# Designing a minibinder for eIF3 subunit K

The target is eukaryotic translation initiation factor 3 subunit K: MAEAMRATVASLLKGIDRYNPDNLTTLEQYVKMQVDENTYDLEANLAVLKLYQFNPGNYNESVAIYILLKGLTNLPHTDFNLCHCFLSAKNLSSEEVQKVFFLADLLEKCQFKTFWSYWQSLSDDLPHMVYDIVGFEDSIRKYICHVIGIGYDTISRKVFTELLGCIPEMQLNQWIAKYGWKLIDSDTIFIAVQEENIKTKNIKETITLENVAAIMTMASKGQLVPPVAPQ

The starting design is an 86-residue minibinder: SRILELIAQLRAFKAAQDRGEEVDIEEIFEVGLELRILAKEAYLASGEPARPVRFDFEVPAGSKDNPNGKSWSFQVQALVPLEVLN

The site combines hydrophobic target residues, including Ile16, Tyr19, Phe54 and Phe86, with polar features such as Arg18, Gln53 and the backbone from His84 to Leu87. The binder meets it with its second helix and second strand.

All structures and binding outcomes here are a model's predictions, not measurements. Each candidate makes one substitution in the working design, the best so far, and is compared with it.

## 1. L44E

Q: Binder Leu44, in the second helix, only grazes target Ala89 and Leu92. What does L44E do?

A: The candidate scores below the working design, and the model cannot place it confidently. A charge may be unwelcome beside these nonpolar side chains. Leu44 stays.

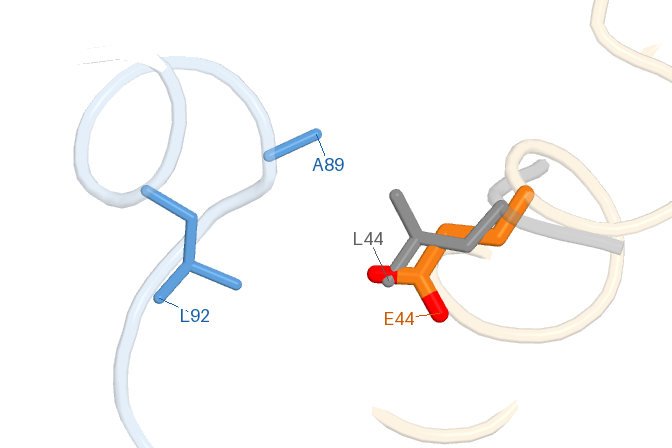
L44E, with the old side chain in gray, the new one in orange, and target Ala89 and Leu92 in blue. The close-ups each come from a single predicted structure, whose polar contacts are dashed; only those that persist from model to model count as bonds in the text.

## 2. W72S

Q: Binder Trp72, on the second strand, lies against target Tyr19, Asn20 and Pro21. How does W72S fare?

A: It is a far poorer predicted binder, with no reliable docking arrangement. Serine probably cannot replace the broad surface that the indole ring offers this patch.

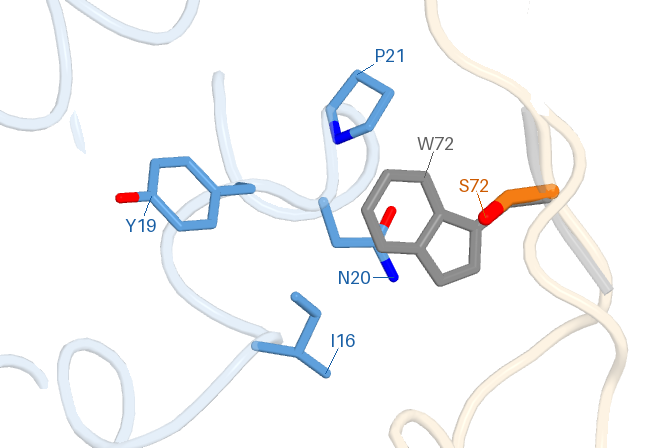
W72S laid onto the earlier design's pose, with target Ile16, Tyr19, Asn20 and Pro21.

## 3. L33I

Q: In the second helix, binder Leu33 rests among target Lys50, Phe54 and Phe86. Does moving its branch point with L33I matter?

A: The score is about the same, so Leu33 stays. Isoleucine keeps those partners and adds target Tyr19, suggesting that either aliphatic shape suits this spot.

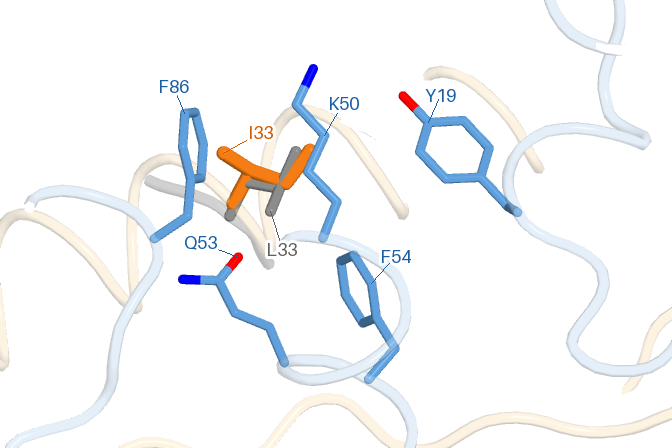
L33I among target Tyr19, Lys50, Gln53, Phe54 and Phe86.

## 4. E26R

Q: Binder Glu26, early in the second helix, forms a salt bridge with target Arg18. What follows when E26R reverses the charge?

A: The predicted effect is negative. The bridge is gone, and the new arginine only brushes target Gly15 and Ile16. Losing the charge pair is the likely cost.

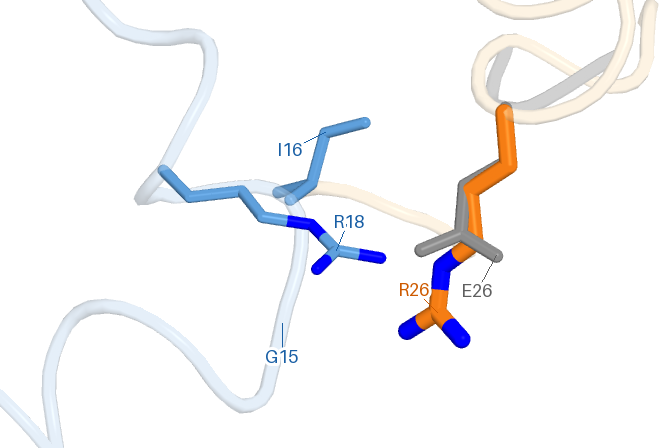
E26R near target Gly15, Ile16 and Arg18.

## 5. I25M

Q: Next door, binder Ile25 leans on target Ile16. How does I25M compare?

A: It scores above the working design and is carried forward. Met25 meets the same Ile16, so the contacts alone do not explain the gain. Its longer, flexible chain may fit that surface more closely.

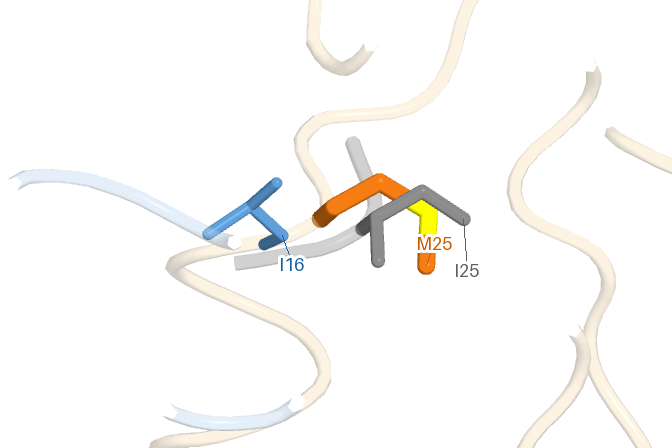
I25M beside target Ile16.

## 6. D65V

Q: Binder Asp65 sits in a loop, in faint contact with target Ile16. What comes of making it hydrophobic with D65V?

A: The candidate is inferior by the score, although valine does settle against Ile16. Aspartate may support the loop's shape or solvation in a way that outweighs the added contact.

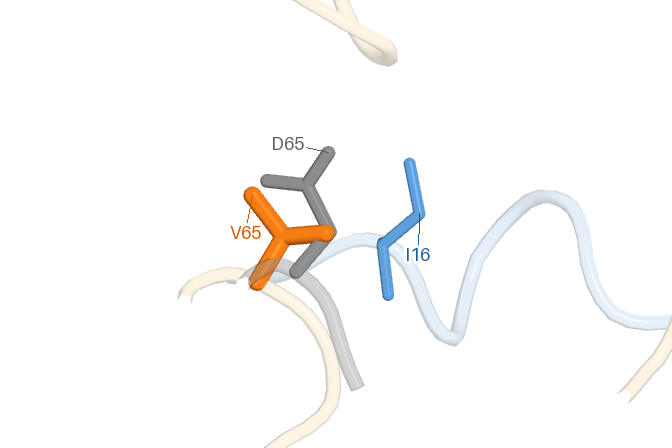
D65V beside target Ile16.

## 7. K40W

Q: Binder Lys40, in the second helix, hydrogen-bonds to the backbone of target His84, Cys85 and Leu87 and lies along Ser88 and Ala89. What does K40W bring?

A: This candidate is less likely to bind, by the model. Tryptophan contacts target Ala89 and Leu92, and the binder shifts. Binder Phe74 now meets target Phe54, while binder Gln75 makes a backbone hydrogen bond with Phe54 and touches target Pro56. These gains apparently do not repay the loss of lysine's hydrogen bonds.

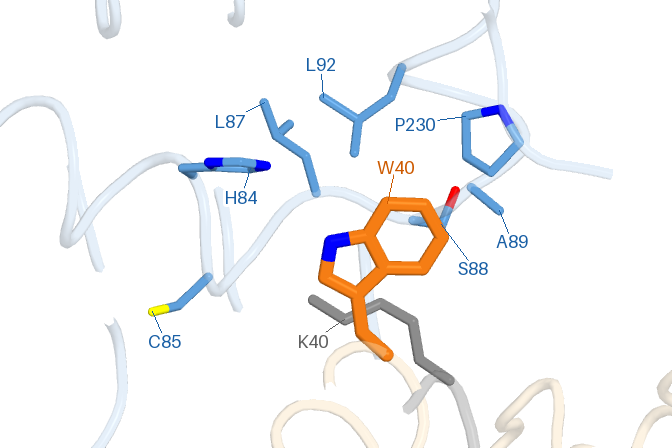
K40W with target His84, Cys85, Leu87, Ser88, Ala89 and Leu92.

## 8. E26L

Q: E26L puts a nonpolar side chain in place of binder Glu26, the salt-bridge partner of target Arg18. How does the prediction respond?

A: The candidate scores far below the working design. Leucine lies against target Gly15, Ile16 and Tyr19 in an altered pose. Arginine and leucine both give up the bridge and both fare worse, which points to the value of the acid.

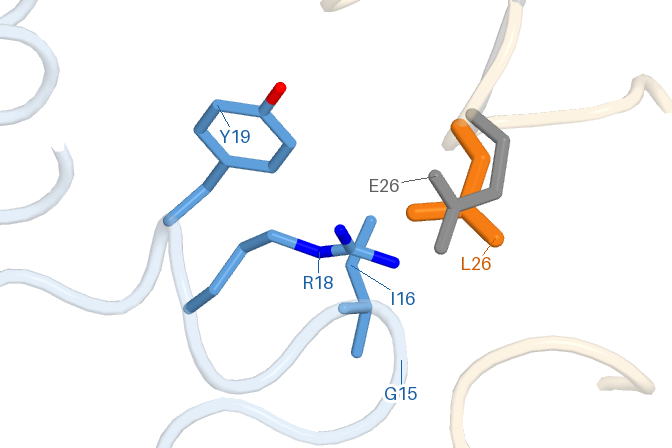
E26L with target Gly15, Ile16, Arg18 and Tyr19.

## 9. G32V

Q: Binder Gly32, in the second helix, makes glancing contact with target Phe54. What happens when G32V gives it a side chain?

A: The predicted effect is strongly negative, and the binder's placement becomes uncertain. Glycine may leave room that Phe54, or the binder's own fold, needs.

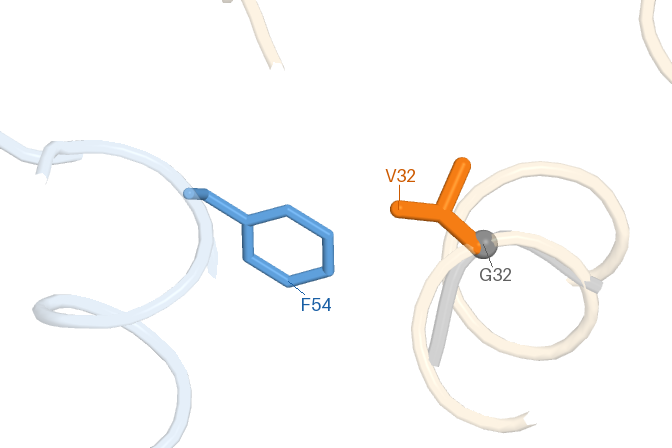
G32V beside target Phe54.

## 10. K40I

Q: Binder Lys40 bonds to the backbone of target His84, Cys85 and Leu87. How does K40I, with its compact aliphatic side chain, do?

A: It is far inferior by the score. The binder moves, isoleucine only skims target Cys85, and binder Ile37 loses its contact with that cysteine. Lysine's ammonium group probably caps backbone carbonyls where a target helix ends, a role that neither isoleucine nor tryptophan fills.

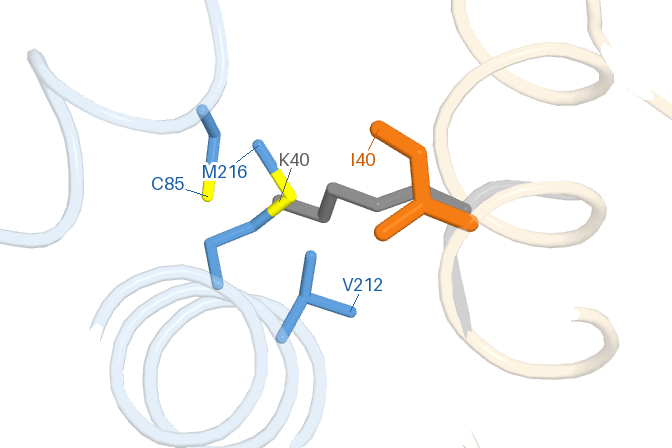
K40I with the old binder laid onto the new pose, showing target Cys85, Val212 and Met216.

## 11. D65M

Q: Back in the loop, binder Asp65 scarcely reaches target Ile16. What is the effect of D65M?

A: The result is a poorer predicted binder. Methionine reaches Ile16 just as faintly, and binder Ile37 loses contact with target Cys85. As with valine, the loop may prefer its small, charged residue.

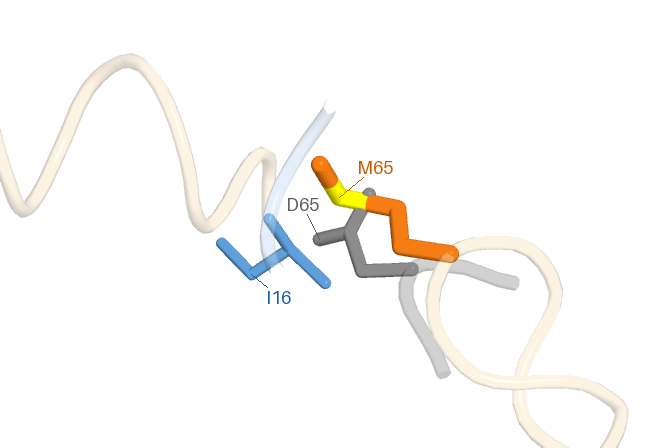
D65M near target Ile16.

## 12. W72R

Q: In the working design, binder Trp72 covers target Ile16, Tyr19, Asn20 and Pro21. How does W72R, another large side chain, fare?

A: By the model, binding is far less likely, and no dependable pose emerges. Taken with serine, this suggests that the patch needs a broad aromatic face, which length alone cannot supply.

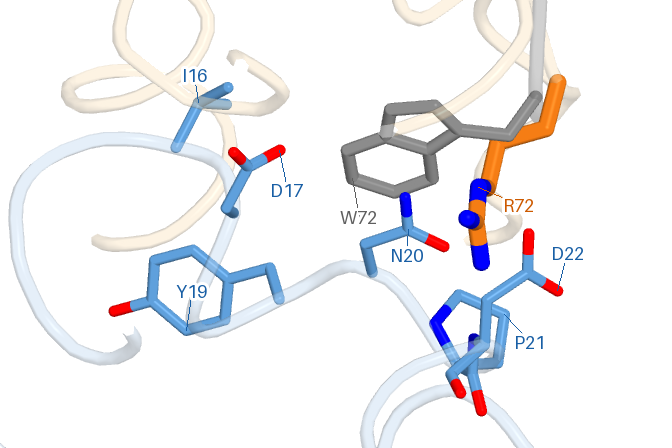
W72R laid onto the earlier design's pose, with target Ile16, Asp17, Tyr19, Asn20, Pro21 and Asp22.

## 13. G32K

Q: G32K puts a long, flexible, charged chain at binder Gly32, which lightly touches target Phe54. What results?

A: The candidate scores far below the working design, and the model cannot settle on how it docks. Valine and lysine differ in chemistry yet fare alike, so lack of space is a plausible shared cause.

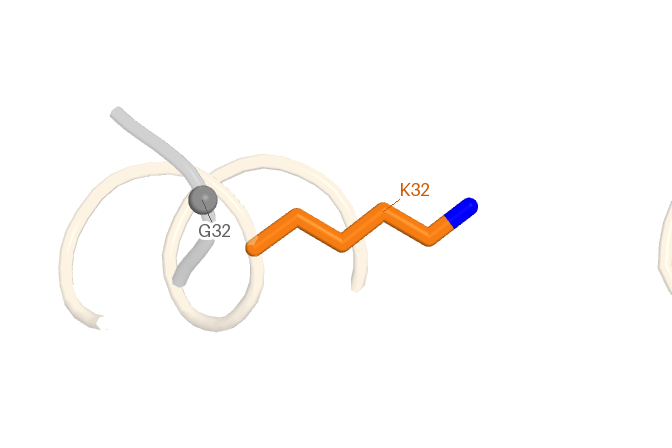
G32K laid onto the earlier design's pose, with no target residue close enough to be drawn.

## 14. R36M

Q: Binder Arg36, in the second helix, lies against target Gln53 and hydrogen-bonds to it, including to its backbone. What does R36M do?

A: It is a far better predicted binder and becomes the working design. Met36 gives up the hydrogen bonds but contacts both Gln53 and target Phe54. Binder Phe74 also meets Phe54, and binder Gln75 bonds backbone to backbone with Phe54 while touching target Pro56.

Methionine probably completes a hydrophobic enclosure around Phe54 and lets the strand approach. The same strand contacts appear with K40W, but here Lys40 keeps its hydrogen bonds.

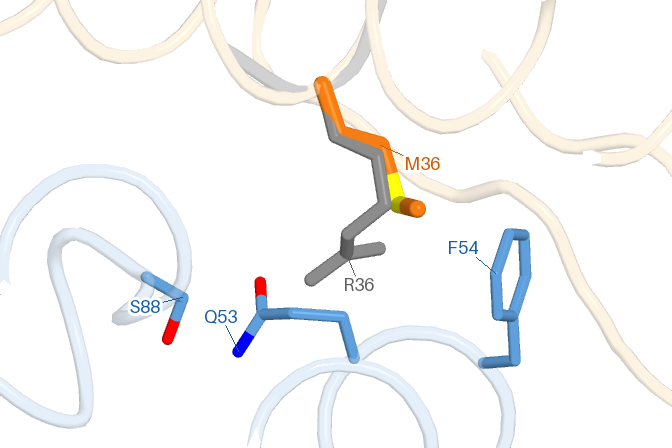
R36M with target Gln53, Phe54 and Ser88.

## 15. S73T

Q: Binder Ser73, on the second strand, is at the fringe of target Pro21 and Asn55. Does the extra methyl group of S73T count?

A: The predicted effect is neutral, and Ser73 stays. Threonine has the same marginal contacts, so the methyl group seems to find little to engage.

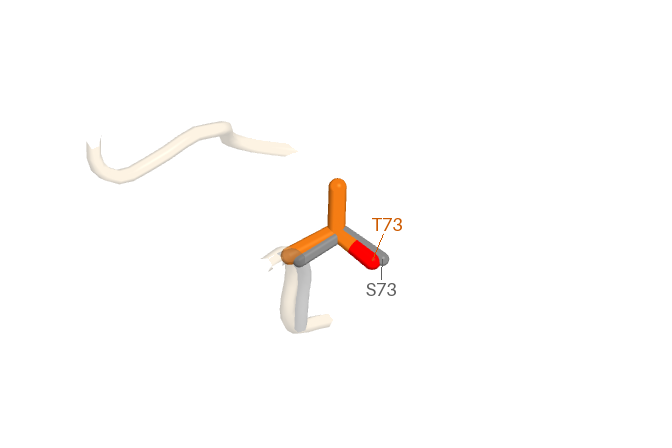
S73T, with no target residue close enough to be drawn.

## 16. E30D

Q: Binder Glu30, in the second helix, has no consistent partner on the target. What happens when E30D shortens it?

A: The candidate scores about level with the working design and is not kept. Aspartate grazes target Tyr19, and binder Gln77 gains contact with target Pro56, but these additions seem to matter little.

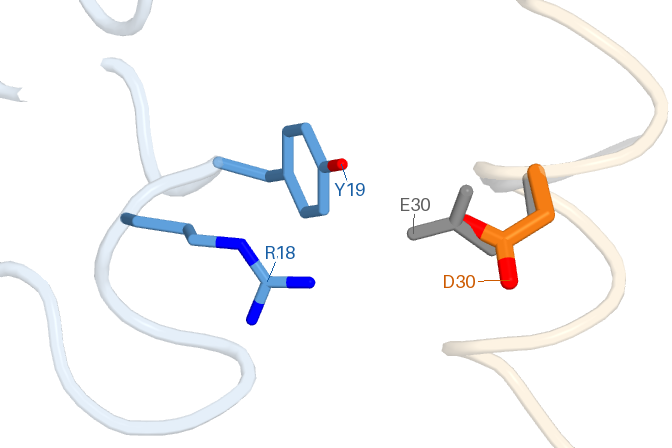
E30D near target Arg18 and Tyr19.

## 17. I37W

Q: Binder Ile37, in the same helix, sits against target Cys85 and Phe86. How does the bulkier I37W compare?

A: It is about as likely to bind, by the model, so Ile37 stays. Tryptophan keeps the Cys85 contact and loses Phe86. The position appears to tolerate bulk without benefiting from it.

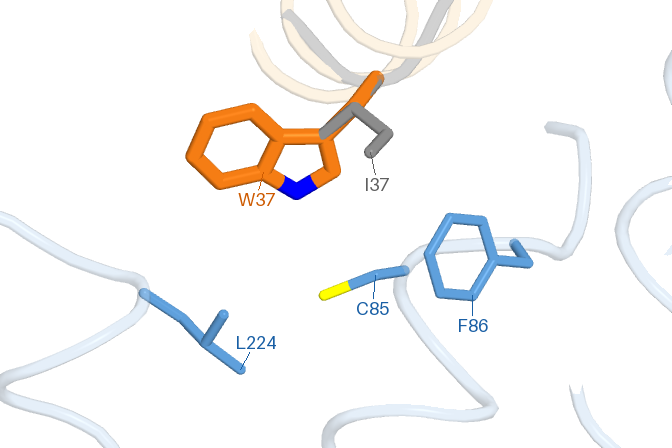
I37W with target Cys85, Phe86 and Leu224.

## 18. Q75V

Q: Binder Gln75, on the second strand, shares a backbone hydrogen bond with target Phe54 and touches Pro56. What does Q75V change?

A: The score hardly moves, and Gln75 stays. Valine loses the Pro56 contact but keeps the hydrogen bond, suggesting that the main chain matters more here than the side chain.

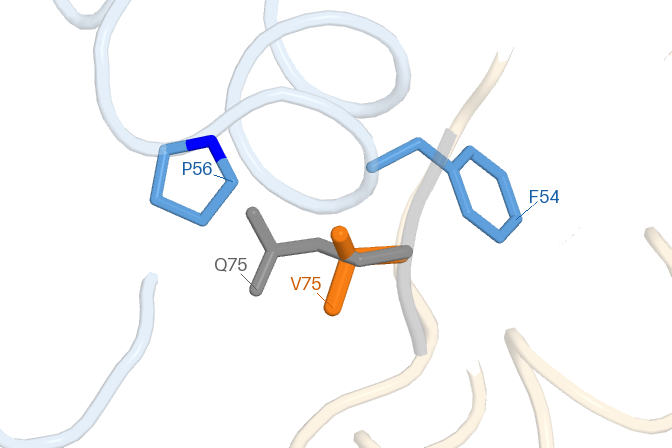
Q75V with target Phe54 and Pro56.

## What this target wants

The best design carries I25M and R36M, scores far above the start and has a confidently predicted interface.

Its sequence is: SRILELIAQLRAFKAAQDRGEEVDMEEIFEVGLELMILAKEAYLASGEPARPVRFDFEVPAGSKDNPNGKSWSFQVQALVPLEVLN

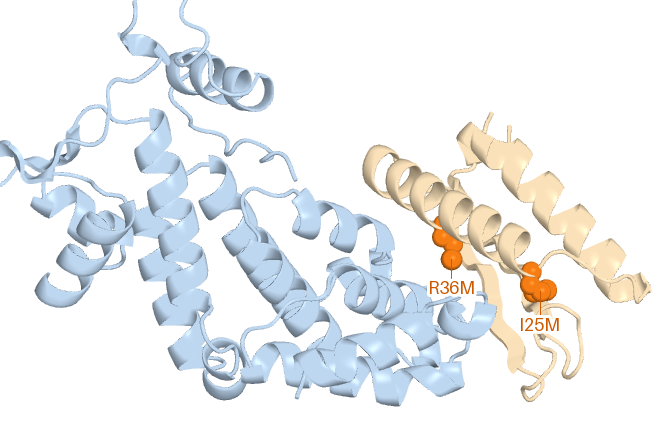
The whole final complex, with the target in pale blue, the binder in pale orange, and the side chains changed by I25M and R36M as orange spheres.

The predictions favor a hydrophobic surround for target Phe54, built from binder Phe29, Leu33, Met36, Phe74 and Val76, with a backbone hydrogen bond from position 75. Methionine is strongly preferred to arginine at binder position 36, and preferred to isoleucine at 25, against target Ile16.

They also favor keeping the binder's aromatic Trp72 over target Tyr19 to Pro21, its acidic Glu26 opposite target Arg18, and its Lys40 donating hydrogen bonds to the backbone of target His84, Cys85 and Leu87. Binder positions 30, 33, 37, 73 and 75 each tolerate the one alternative tried.

By the model, the changes to avoid in the binder are bulk at Gly32, an acid at Leu44, hydrophobic replacements for Asp65, loss of the ring at Trp72, and trading the polar bonds of Glu26 or Lys40 for nonpolar contact.